Scientist: The target is a dinitrogenase iron-molybdenum cofactor biosynthesis protein from Methanobacterium, possibly just one domain. The site spans strands, neighbouring loops and flanking helices.

The target sequence is: MTLRVAVASSDGKFVNQHFGKATKFLIFDIEAEGKFEFVEVRNTAPSCVSYQQHDEEELIDTVDLLKDSRVVVVSQIGPGASQRVIDANMIPLMYPGFIEEALNEISLNLDKFE

The starting nanobody is: QVQLQESGGGLVQAGGSLRLSCAASGRTISTYSMGWFRQAPGKEREFVAAVSWNGRTTYYADSVKGRFTISRDNAKNTVFLQMNSLKPEDTAVYYCAGANEKLLTVLAELYDYWGKGTQVTVSS

Predicted structure:
């Protein structure tokens, strides 16, 4: 059983980006008991619209970018963005810590995310 | 097996405050993410607040942000919900919940352990 997980990170080591401000998402495929494999980096593109419209457009673009993932791990996510992610059949999780720790926690509880 | 027991509910006038406690027994909750949910009559259970295993990360529903504070005391194996500026729409049964993993979630189905609930009634 393989679970696809997107992780908001600018440095490849730490879950250090807020969902709405993330510039990079690292994609992993996770199997049980701490087995995971890096797949690719996905970059978010900035919206060309202004303040409030920019935030809405960026959220839609980011969700579409990640919709093949079941789980999205970020350092923080607002309630509106959480609902957008949930509506797209993804699970938003918050873990401002090391990526390997987050992936390991998911792998040890894999059945909960399927 | 973790058993969760809420306390501190009751009747309070609008604008008042209550402090809910959730005592855990059976196992320590020091590695669990903990949360509070609530359910008003005829409504689905909704997320209120969550706190990470080490207490450093908190997350709140928009409807309670700025008024409620979640905290934990791992030495006492207890989670708290300080509720200030209470409104009649806060009237509900409040449930404490715990999740095996350390990651924070707003999704009730990802919580493994649940208390029996405590009633909070806010009168106008």
């Amino acid at each position: 059983m393989t679970l696809r997980v997107a992780v908001a990170s600018s440095d490849g080591k730490f879950v250090n980006q807020h969902f709405g401000k993330a510039t990079k998402f690292l994609i992993f495929d996770i199997e049980a008991e701490g087995k995971f494999e890096f797949v690719e980096v996905r970059n978010t593109a900035p919206s060309c619209v202004s303040y409030q419209q920019h935030d809405e457009e960026e959220l839609i673009d980011t969700v579409d970018l990640l919709k093949d993932s079941r789980v999205v791990v970020v350092s923080q996510i607002g309630p509106g963005a959480s609902q957008r992610v949930i509506d797209a059949n993804m699970i938003p999780l918050m873990y401002p810590g090391f990526i390997e720790e987050a992936l390991n926690e998911i792998s040890l509880n894999l059945d909960k995310f399927e | 097996q973790v058993q969760l027991q809420e306390s501190g509910g009751g009747l309070v006038q609008a604008g008042g405050s209550l402090r809910l406690s959730c005592a855990a027994s059976g196992r320590t909750i020091s590695t669990y993410s903990m949360g509070w949910f609530r359910q008003a009559p005829g409504k689905e259970r909704e997320f209120v607040a969550a706190v990470s295993w080490n207490g450093r990360t908190t997350y709140y529903a928009d409807s309670v942000k700025g008024r409620f504070t979640i905290s934990r005391d791992n030495a006492k194996n207890t989670v708290f919900l300080q509720m200030n500026s209470l409104k009649p729409e806060d009237t509900a049964v409040y449930y404490c919940a715990g999740a095996n993993e350390k990651l924070l979630t707003v999704l009730a189905e990802l919580y493994d352990y649940w208390g029996k609930g405590t009633q909070v009634t806010v009168s106008s």

Colleague: Numbering runs sequentially along each chain, with no antibody scheme. All structures and binding effects here are computed, not measured, and may be mistaken.

Scientist: Each round swaps binder residues in the parent sequence, the best design so far. How does predicted affinity respond to Leu104Ile and Thr105Val in CDR3?

Colleague: It falls. Leu104 rests against target Met94, their backbones hydrogen bonded, while Thr105 grazes target Pro92 and Leu93. The swaps look conservative, but the variant has no reliable placement, so the cause is unclear.

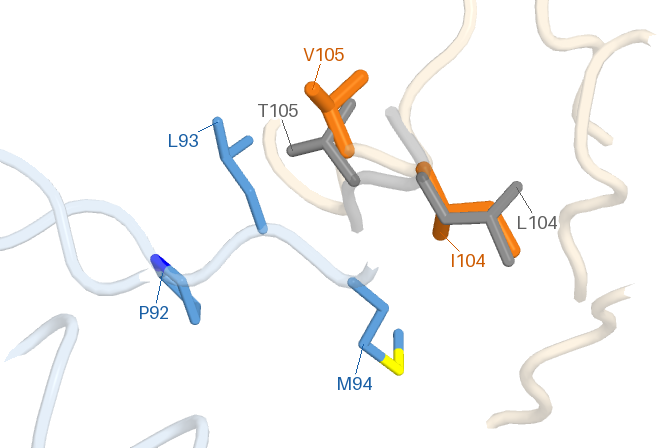
Leu104Ile and Thr105Val near target Pro92, Leu93 and Met94, with old side chains gray, new ones orange and target residues blue. Throughout, dashed lines are the polar contacts of just the one model drawn; the text follows the consensus of the predictions, so the two can differ.

Scientist: Is Thr57Pro in CDR2, with Leu104Phe and Leu110Val, better, worse or a tie?

Colleague: Far worse in prediction, with no dependable binding geometry. Thr57 only skims target Gln76 and Pro96, but Leu110 touches target Lys112 and hydrogen bonds to it through its own backbone. Shrinking that leucine while enlarging the one beside target Met94 may spoil the fit.

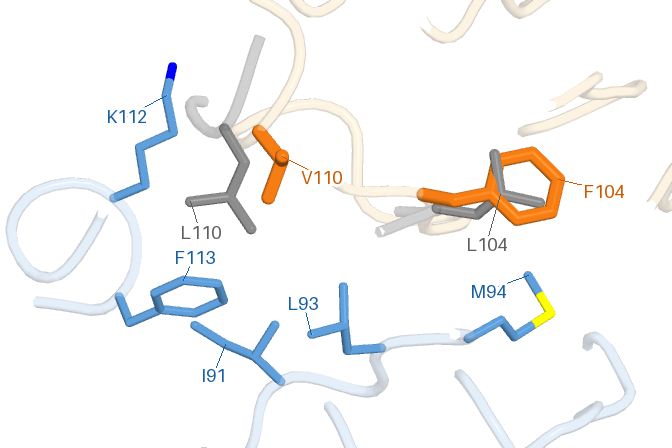
Leu104Phe and Leu110Val near target Leu93, Met94 and Lys112.

Scientist: Do Ala99Val, Glu101Asp and Leu104Glu give a gain, a loss or neither?

Colleague: A large predicted loss, and the complex becomes uncertain. Ala99 hardly reaches target Lys112, whereas Glu101 forms a salt bridge with it that shorter aspartate might miss. Glutamate at 104 also brings charge beside nonpolar target Met94.

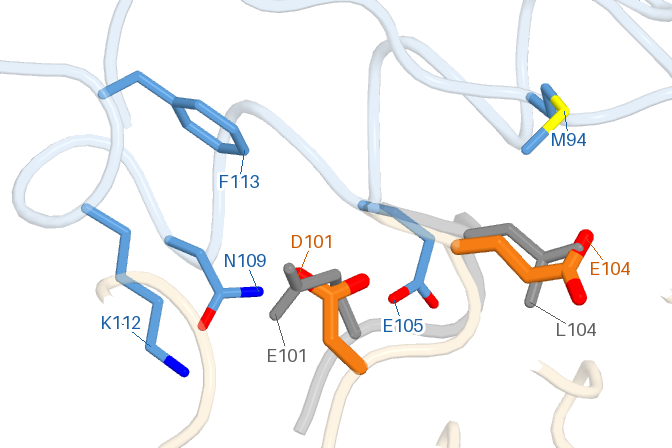
Leu104Glu and Glu101Asp near target Met94 and Lys112.

Scientist: Are Lys102Asn, Leu103Ser and Asp112Gly likely to harm binding?

Colleague: Yes, severely, by prediction. Lys102 contacts target Glu105, Leu103 nestles among target Leu93, Tyr95, Glu105 and Ile106, and Asp112 pairs with target Lys112. No convincing arrangement emerges, plausibly because a hydrophobic anchor and two complementary charges disappear together.

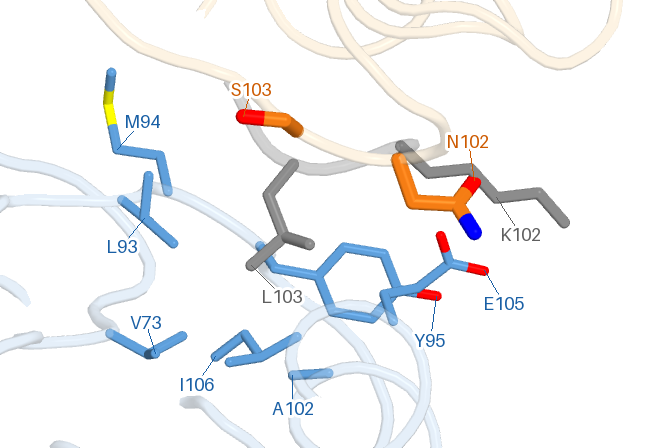
Leu103Ser and Lys102Asn overlaid on the parent's pose, near target Leu93, Tyr95 and Glu105.

Scientist: If we make Leu103Ile and Leu107Asp, do we lose affinity?

Colleague: Yes, predicted affinity drops sharply, leaving no trustworthy pose. Leu107 lies against target Ile86 and Ile91, where aspartate would be costly to bury. Isoleucine at 103 branches closer to the backbone than leucine, which may also matter.

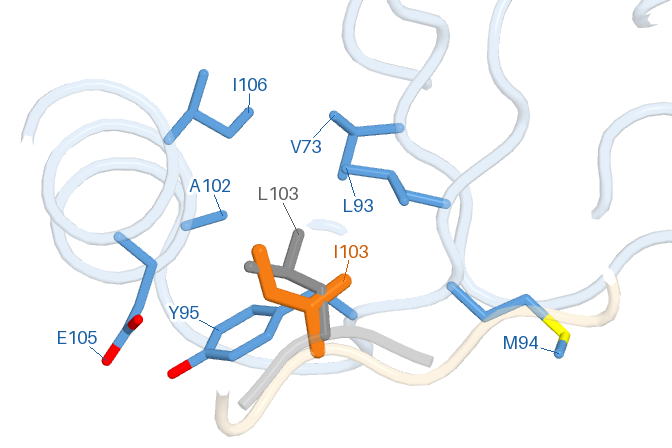
Leu103Ile near target Leu93, Tyr95 and Ile106.

Scientist: What happens with Asn100Glu and Thr105Ala?

Colleague: Predicted affinity rises, and this becomes the parent sequence. Asn100 brushes target Asn109 and Lys112; glutamate brushes target Glu105 and Lys112. Ala105 keeps only a faint touch on target Leu93. Elsewhere, binder Leu103 gains contact with target Ala102, and binder Tyr59 loses its hydrogen bond to the target's Gly78 backbone. These small changes don't clearly explain the gain.

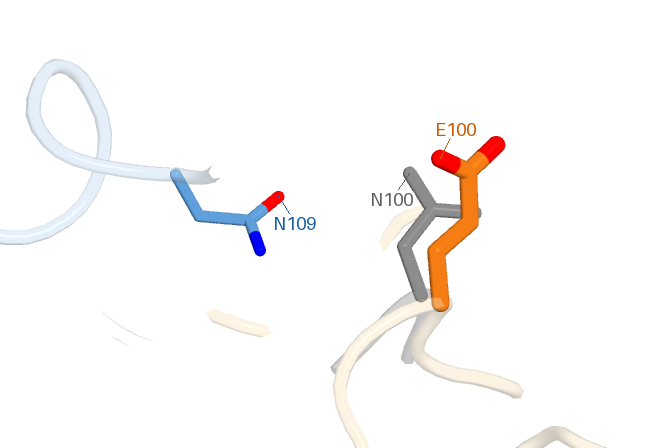
Asn100Glu near target Asn109.

Scientist: How would you tag Tyr59Gly with Asp112Tyr?

Colleague: Much worse in prediction, with the docking unresolved. Tyr59, in CDR2, leans on target Ile77 and Met94 and hydrogen bonds to target Ser82 and the Ile77 backbone. Glycine has no side chain to do that, and tyrosine at 112 cannot keep the salt bridge to target Lys112.

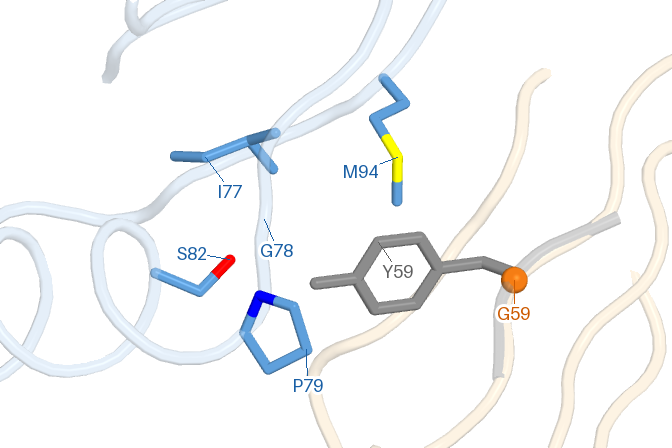
Tyr59Gly overlaid on the parent's pose, near target Ile77, Ser82 and Met94.

Scientist: Gain, loss or neutral for Leu104Gly, Leu107Phe and Leu110Ile?

Colleague: A heavy computed loss, without a credible complex. Glycine removes the side chain against target Met94 and may loosen the backbone pairing. The other swaps stay hydrophobic but reshape the surfaces facing target Ile86 and Ile91 from 107, and target Lys112 and Phe113 from 110.

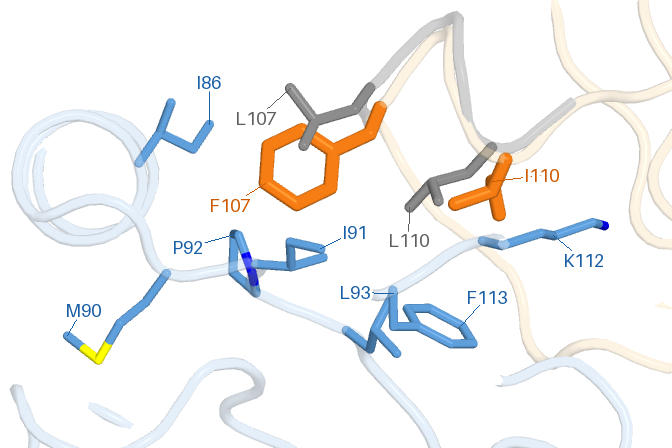
Leu107Phe and Leu110Ile overlaid on the parent's pose, near target Ile86, Ile91 and Phe113.

Scientist: Would Lys102Asp, Leu103Ile and Leu110Lys be harmful?

Colleague: Yes, they are predicted to be very harmful, and no pose is secure. Aspartate at 102 would face target Glu105, and lysine at 110 target Lys112, so like charges may repel at both. Leu103's fit, which includes target Val73, is altered too.

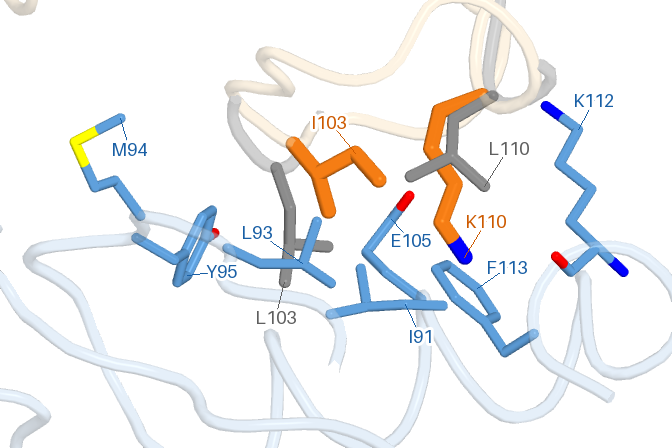
Leu103Ile and Leu110Lys overlaid on the parent's pose, near target Leu93, Glu105 and Lys112.

Scientist: Do Leu103Tyr, Leu104Glu and Leu110Asp cost affinity?

Colleague: Yes, a great deal in the prediction, and the placement is doubtful. Tyrosine may crowd the pocket by target Leu93 and Tyr95, while acids replace leucines touching target Met94 and Phe113. Target Lys112 is near position 110, but any attraction apparently cannot compensate.

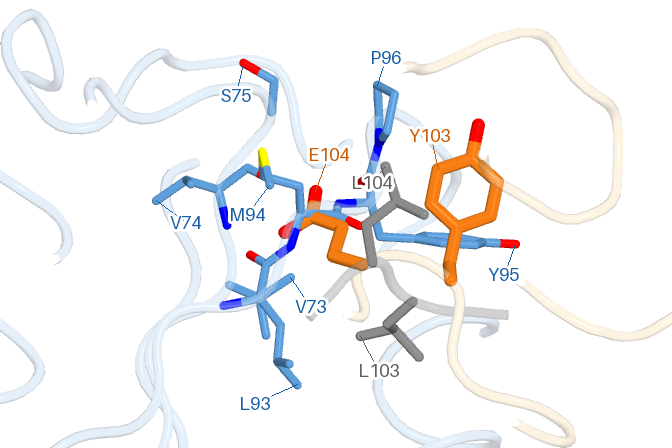
Leu103Tyr and Leu104Glu overlaid on the parent's pose, near target Leu93, Met94 and Tyr95.

Scientist: How does affinity change with Leu103Ile, Leu104Pro and Leu107Phe?

Colleague: Predicted affinity falls steeply, with no settled binding mode. Proline lacks an amide hydrogen and constrains the chain, so it could disrupt the backbone pairing with target Met94. The other swaps reshape hydrophobic contacts around target Leu93 and Ile86, so proline cannot be singled out.

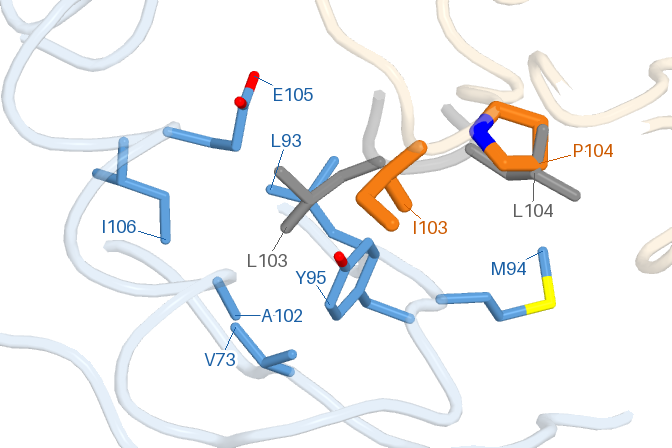
Leu103Ile and Leu104Pro overlaid on the parent's pose, near target Leu93, Met94 and Tyr95.

Scientist: Better, worse or a tie for Thr57Phe and Leu103Ile?

Colleague: Far worse by computation, and the geometry is unreliable. Thr57 now sits against target Pro96, where a ring may be too bulky. Every variant with Ile103 so far fares badly, suggesting its pocket prefers leucine's shape, although that swap never comes alone.

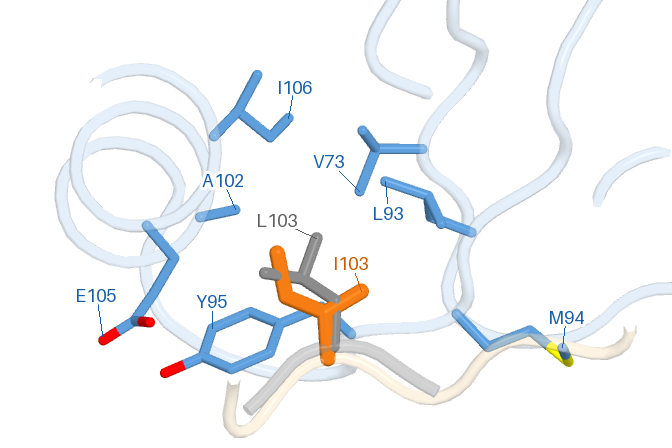
Leu103Ile near target Val73, Leu93, Tyr95 and Ile106.

Scientist: How would you label Glu100Asp, Glu101Phe and Lys102Arg?

Colleague: A predicted gain, and all three enter the parent sequence. Asp100 remains peripheral. Phe101 gives up the salt bridge to target Lys112 but still lies against it and reaches target Asn109. Arg102 keeps the backbone hydrogen bond to target Glu105 and adds a salt bridge there. The new charge pair and the ring's surface may both help.

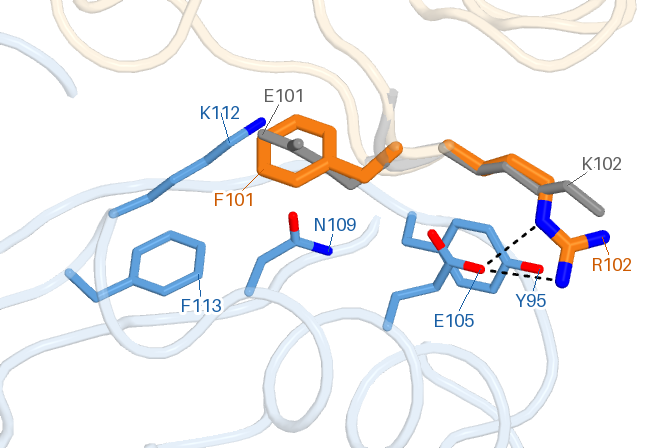
Glu101Phe and Lys102Arg near target Glu105, Asn109 and Lys112.

Scientist: Are Phe101Ile, Arg102Asn and Leu103Phe likely to hurt?

Colleague: Yes, predicted binding weakens. Ile101 keeps the ring's partners and adds target Glu105, and Phe103 touches the same residues as leucine. Asn102, however, only grazes target Tyr95 and Glu105, losing the salt bridge and backbone hydrogen bond. That is the likeliest cause.

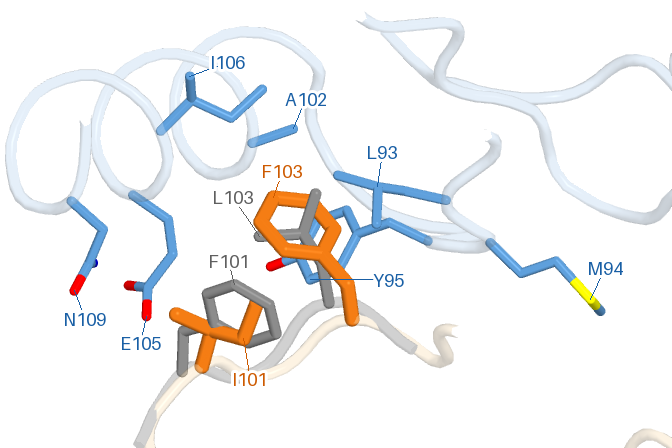
Leu103Phe and Phe101Ile near target Tyr95, Glu105, Ile106 and Asn109.

Scientist: Do we lose affinity with Thr57Leu, Leu107Tyr and Leu110Met?

Colleague: Yes, the predicted drop is large. Position 57 trades target Pro96 for Tyr95, Tyr107 still meets target Ile86 and Ile91, and Met110 adds target Ile91 and Leu93. Binder Phe101 gains neighbours too, but binder Arg102 loses its salt bridge to target Glu105. That may contribute, though the contacts hardly explain so large a fall.

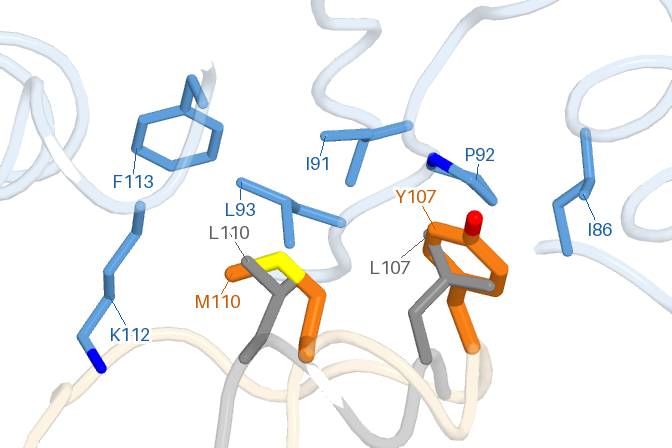
Leu110Met and Leu107Tyr near target Ile86, Ile91, Leu93 and Phe113.

Scientist: What do Phe101Arg, Arg102Ile and Leu104Met do?

Colleague: Predicted affinity falls a long way. Met104 preserves the interactions with target Met94. Arg101 leaves target Asn109 and Lys112 for Glu105, without forming a salt bridge. Ile102 touches target Tyr95, Glu101 and Glu105 but loses both polar links to Glu105. Moving the positive charge one position seems no substitute.

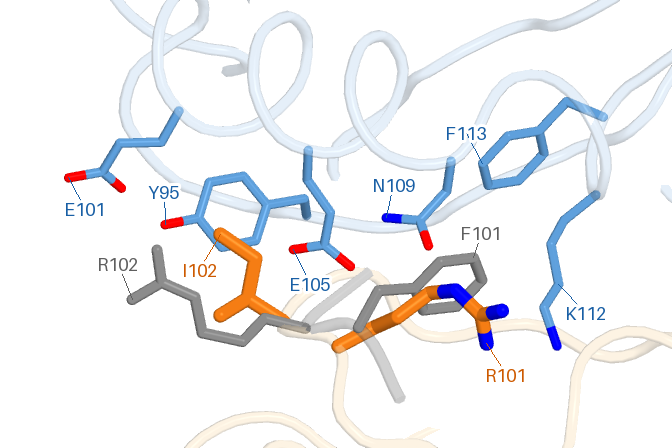
Phe101Arg and Arg102Ile near target Tyr95, Glu105 and Lys112.

Scientist: Better, worse or a tie with Asp100Glu, Phe101His and Leu104Thr?

Colleague: Better in prediction, making this the parent sequence. Glu100 now settles against target Lys112, His101 exchanges target Asn109 and Lys112 for Glu105 and Phe113, and Thr104 keeps its contact and backbone bond with target Met94, so leucine is dispensable there.

The pose also shifts. Binder Val106 gains target Pro79, Leu107 gains Ser82, and Glu109 gains Ile86. Binder Tyr59 loses its packing against target Ile77, Asp62 leaves Pro79, and Leu103 leaves Ala102. The benefit may come from this overall reseating.

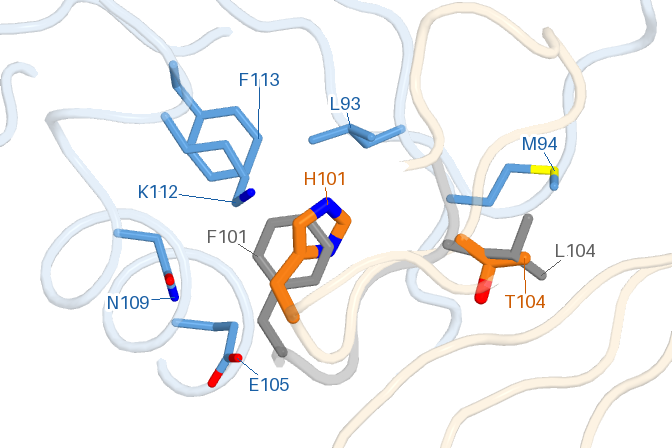
Phe101His and Leu104Thr near target Met94, Glu105 and Phe113.

Scientist: Gain, loss or neutral for Leu103Val, Leu110Met and Asp112Glu?

Colleague: A major predicted loss, with no believable pose. Valine may underfill the pocket by target Val73, Leu93 and Ile106. Leu110 now rests on target Ile86, Ile91 and Pro92, where methionine may fit differently, and glutamate lengthens the side chain that pairs with target Lys112.

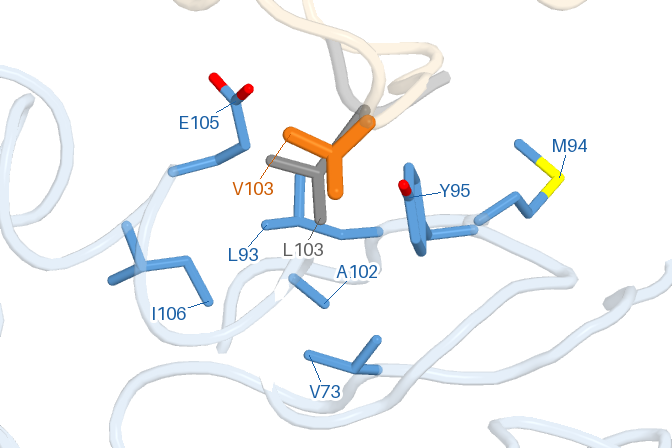
Leu103Val near target Val73, Leu93, Tyr95 and Ile106.

Scientist: Which design is best overall?

Colleague: The one carrying Asn100Glu, Glu101His, Lys102Arg, Leu104Thr and Thr105Ala relative to the start. It is predicted to bind far better, with a confidently modelled interface.

Its sequence is: QVQLQESGGGLVQAGGSLRLSCAASGRTISTYSMGWFRQAPGKEREFVAAVSWNGRTTYYADSVKGRFTISRDNAKNTVFLQMNSLKPEDTAVYYCAGAEHRLTAVLAELYDYWGKGTQVTVSS

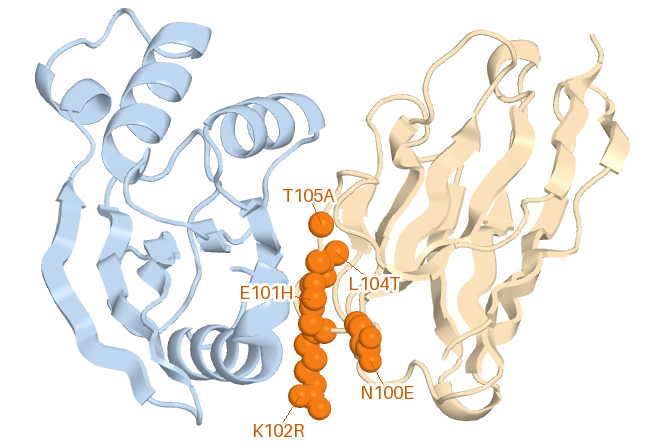
The whole final complex, with the target pale blue, the binder pale orange and side chains that differ from the start as orange spheres.

Scientist: So what does this target want from a binder?

Colleague: The predictions favor a CDR3 that lays leucines on hydrophobic patches: Leu103 among target Val73, Leu93, Tyr95 and Ile106, and Leu107 and Leu110 around target Ile86. Position 104 pairs its backbone with target Met94, with threonine in the best design, and Val106 reaches target Pro79.

They also favor complementary charges, Arg102 for target Glu105 and Asp112 for target Lys112. Position 101 can do without its acid, with histidine beside target Phe113, while Glu100 and a small Ala105 suit the edges. Outside CDR3, binder Phe47, Thr57 and Tyr59 support the interface at target Pro79, Pro96 and Met94, respectively.

The modelled results argue against charges on the hydrophobic patches, like charges facing each other, glycine or proline at 104, stripping Tyr59, and reshaping the leucines at 103, 107 and 110. Because swaps always come in groups, each preference remains an inference.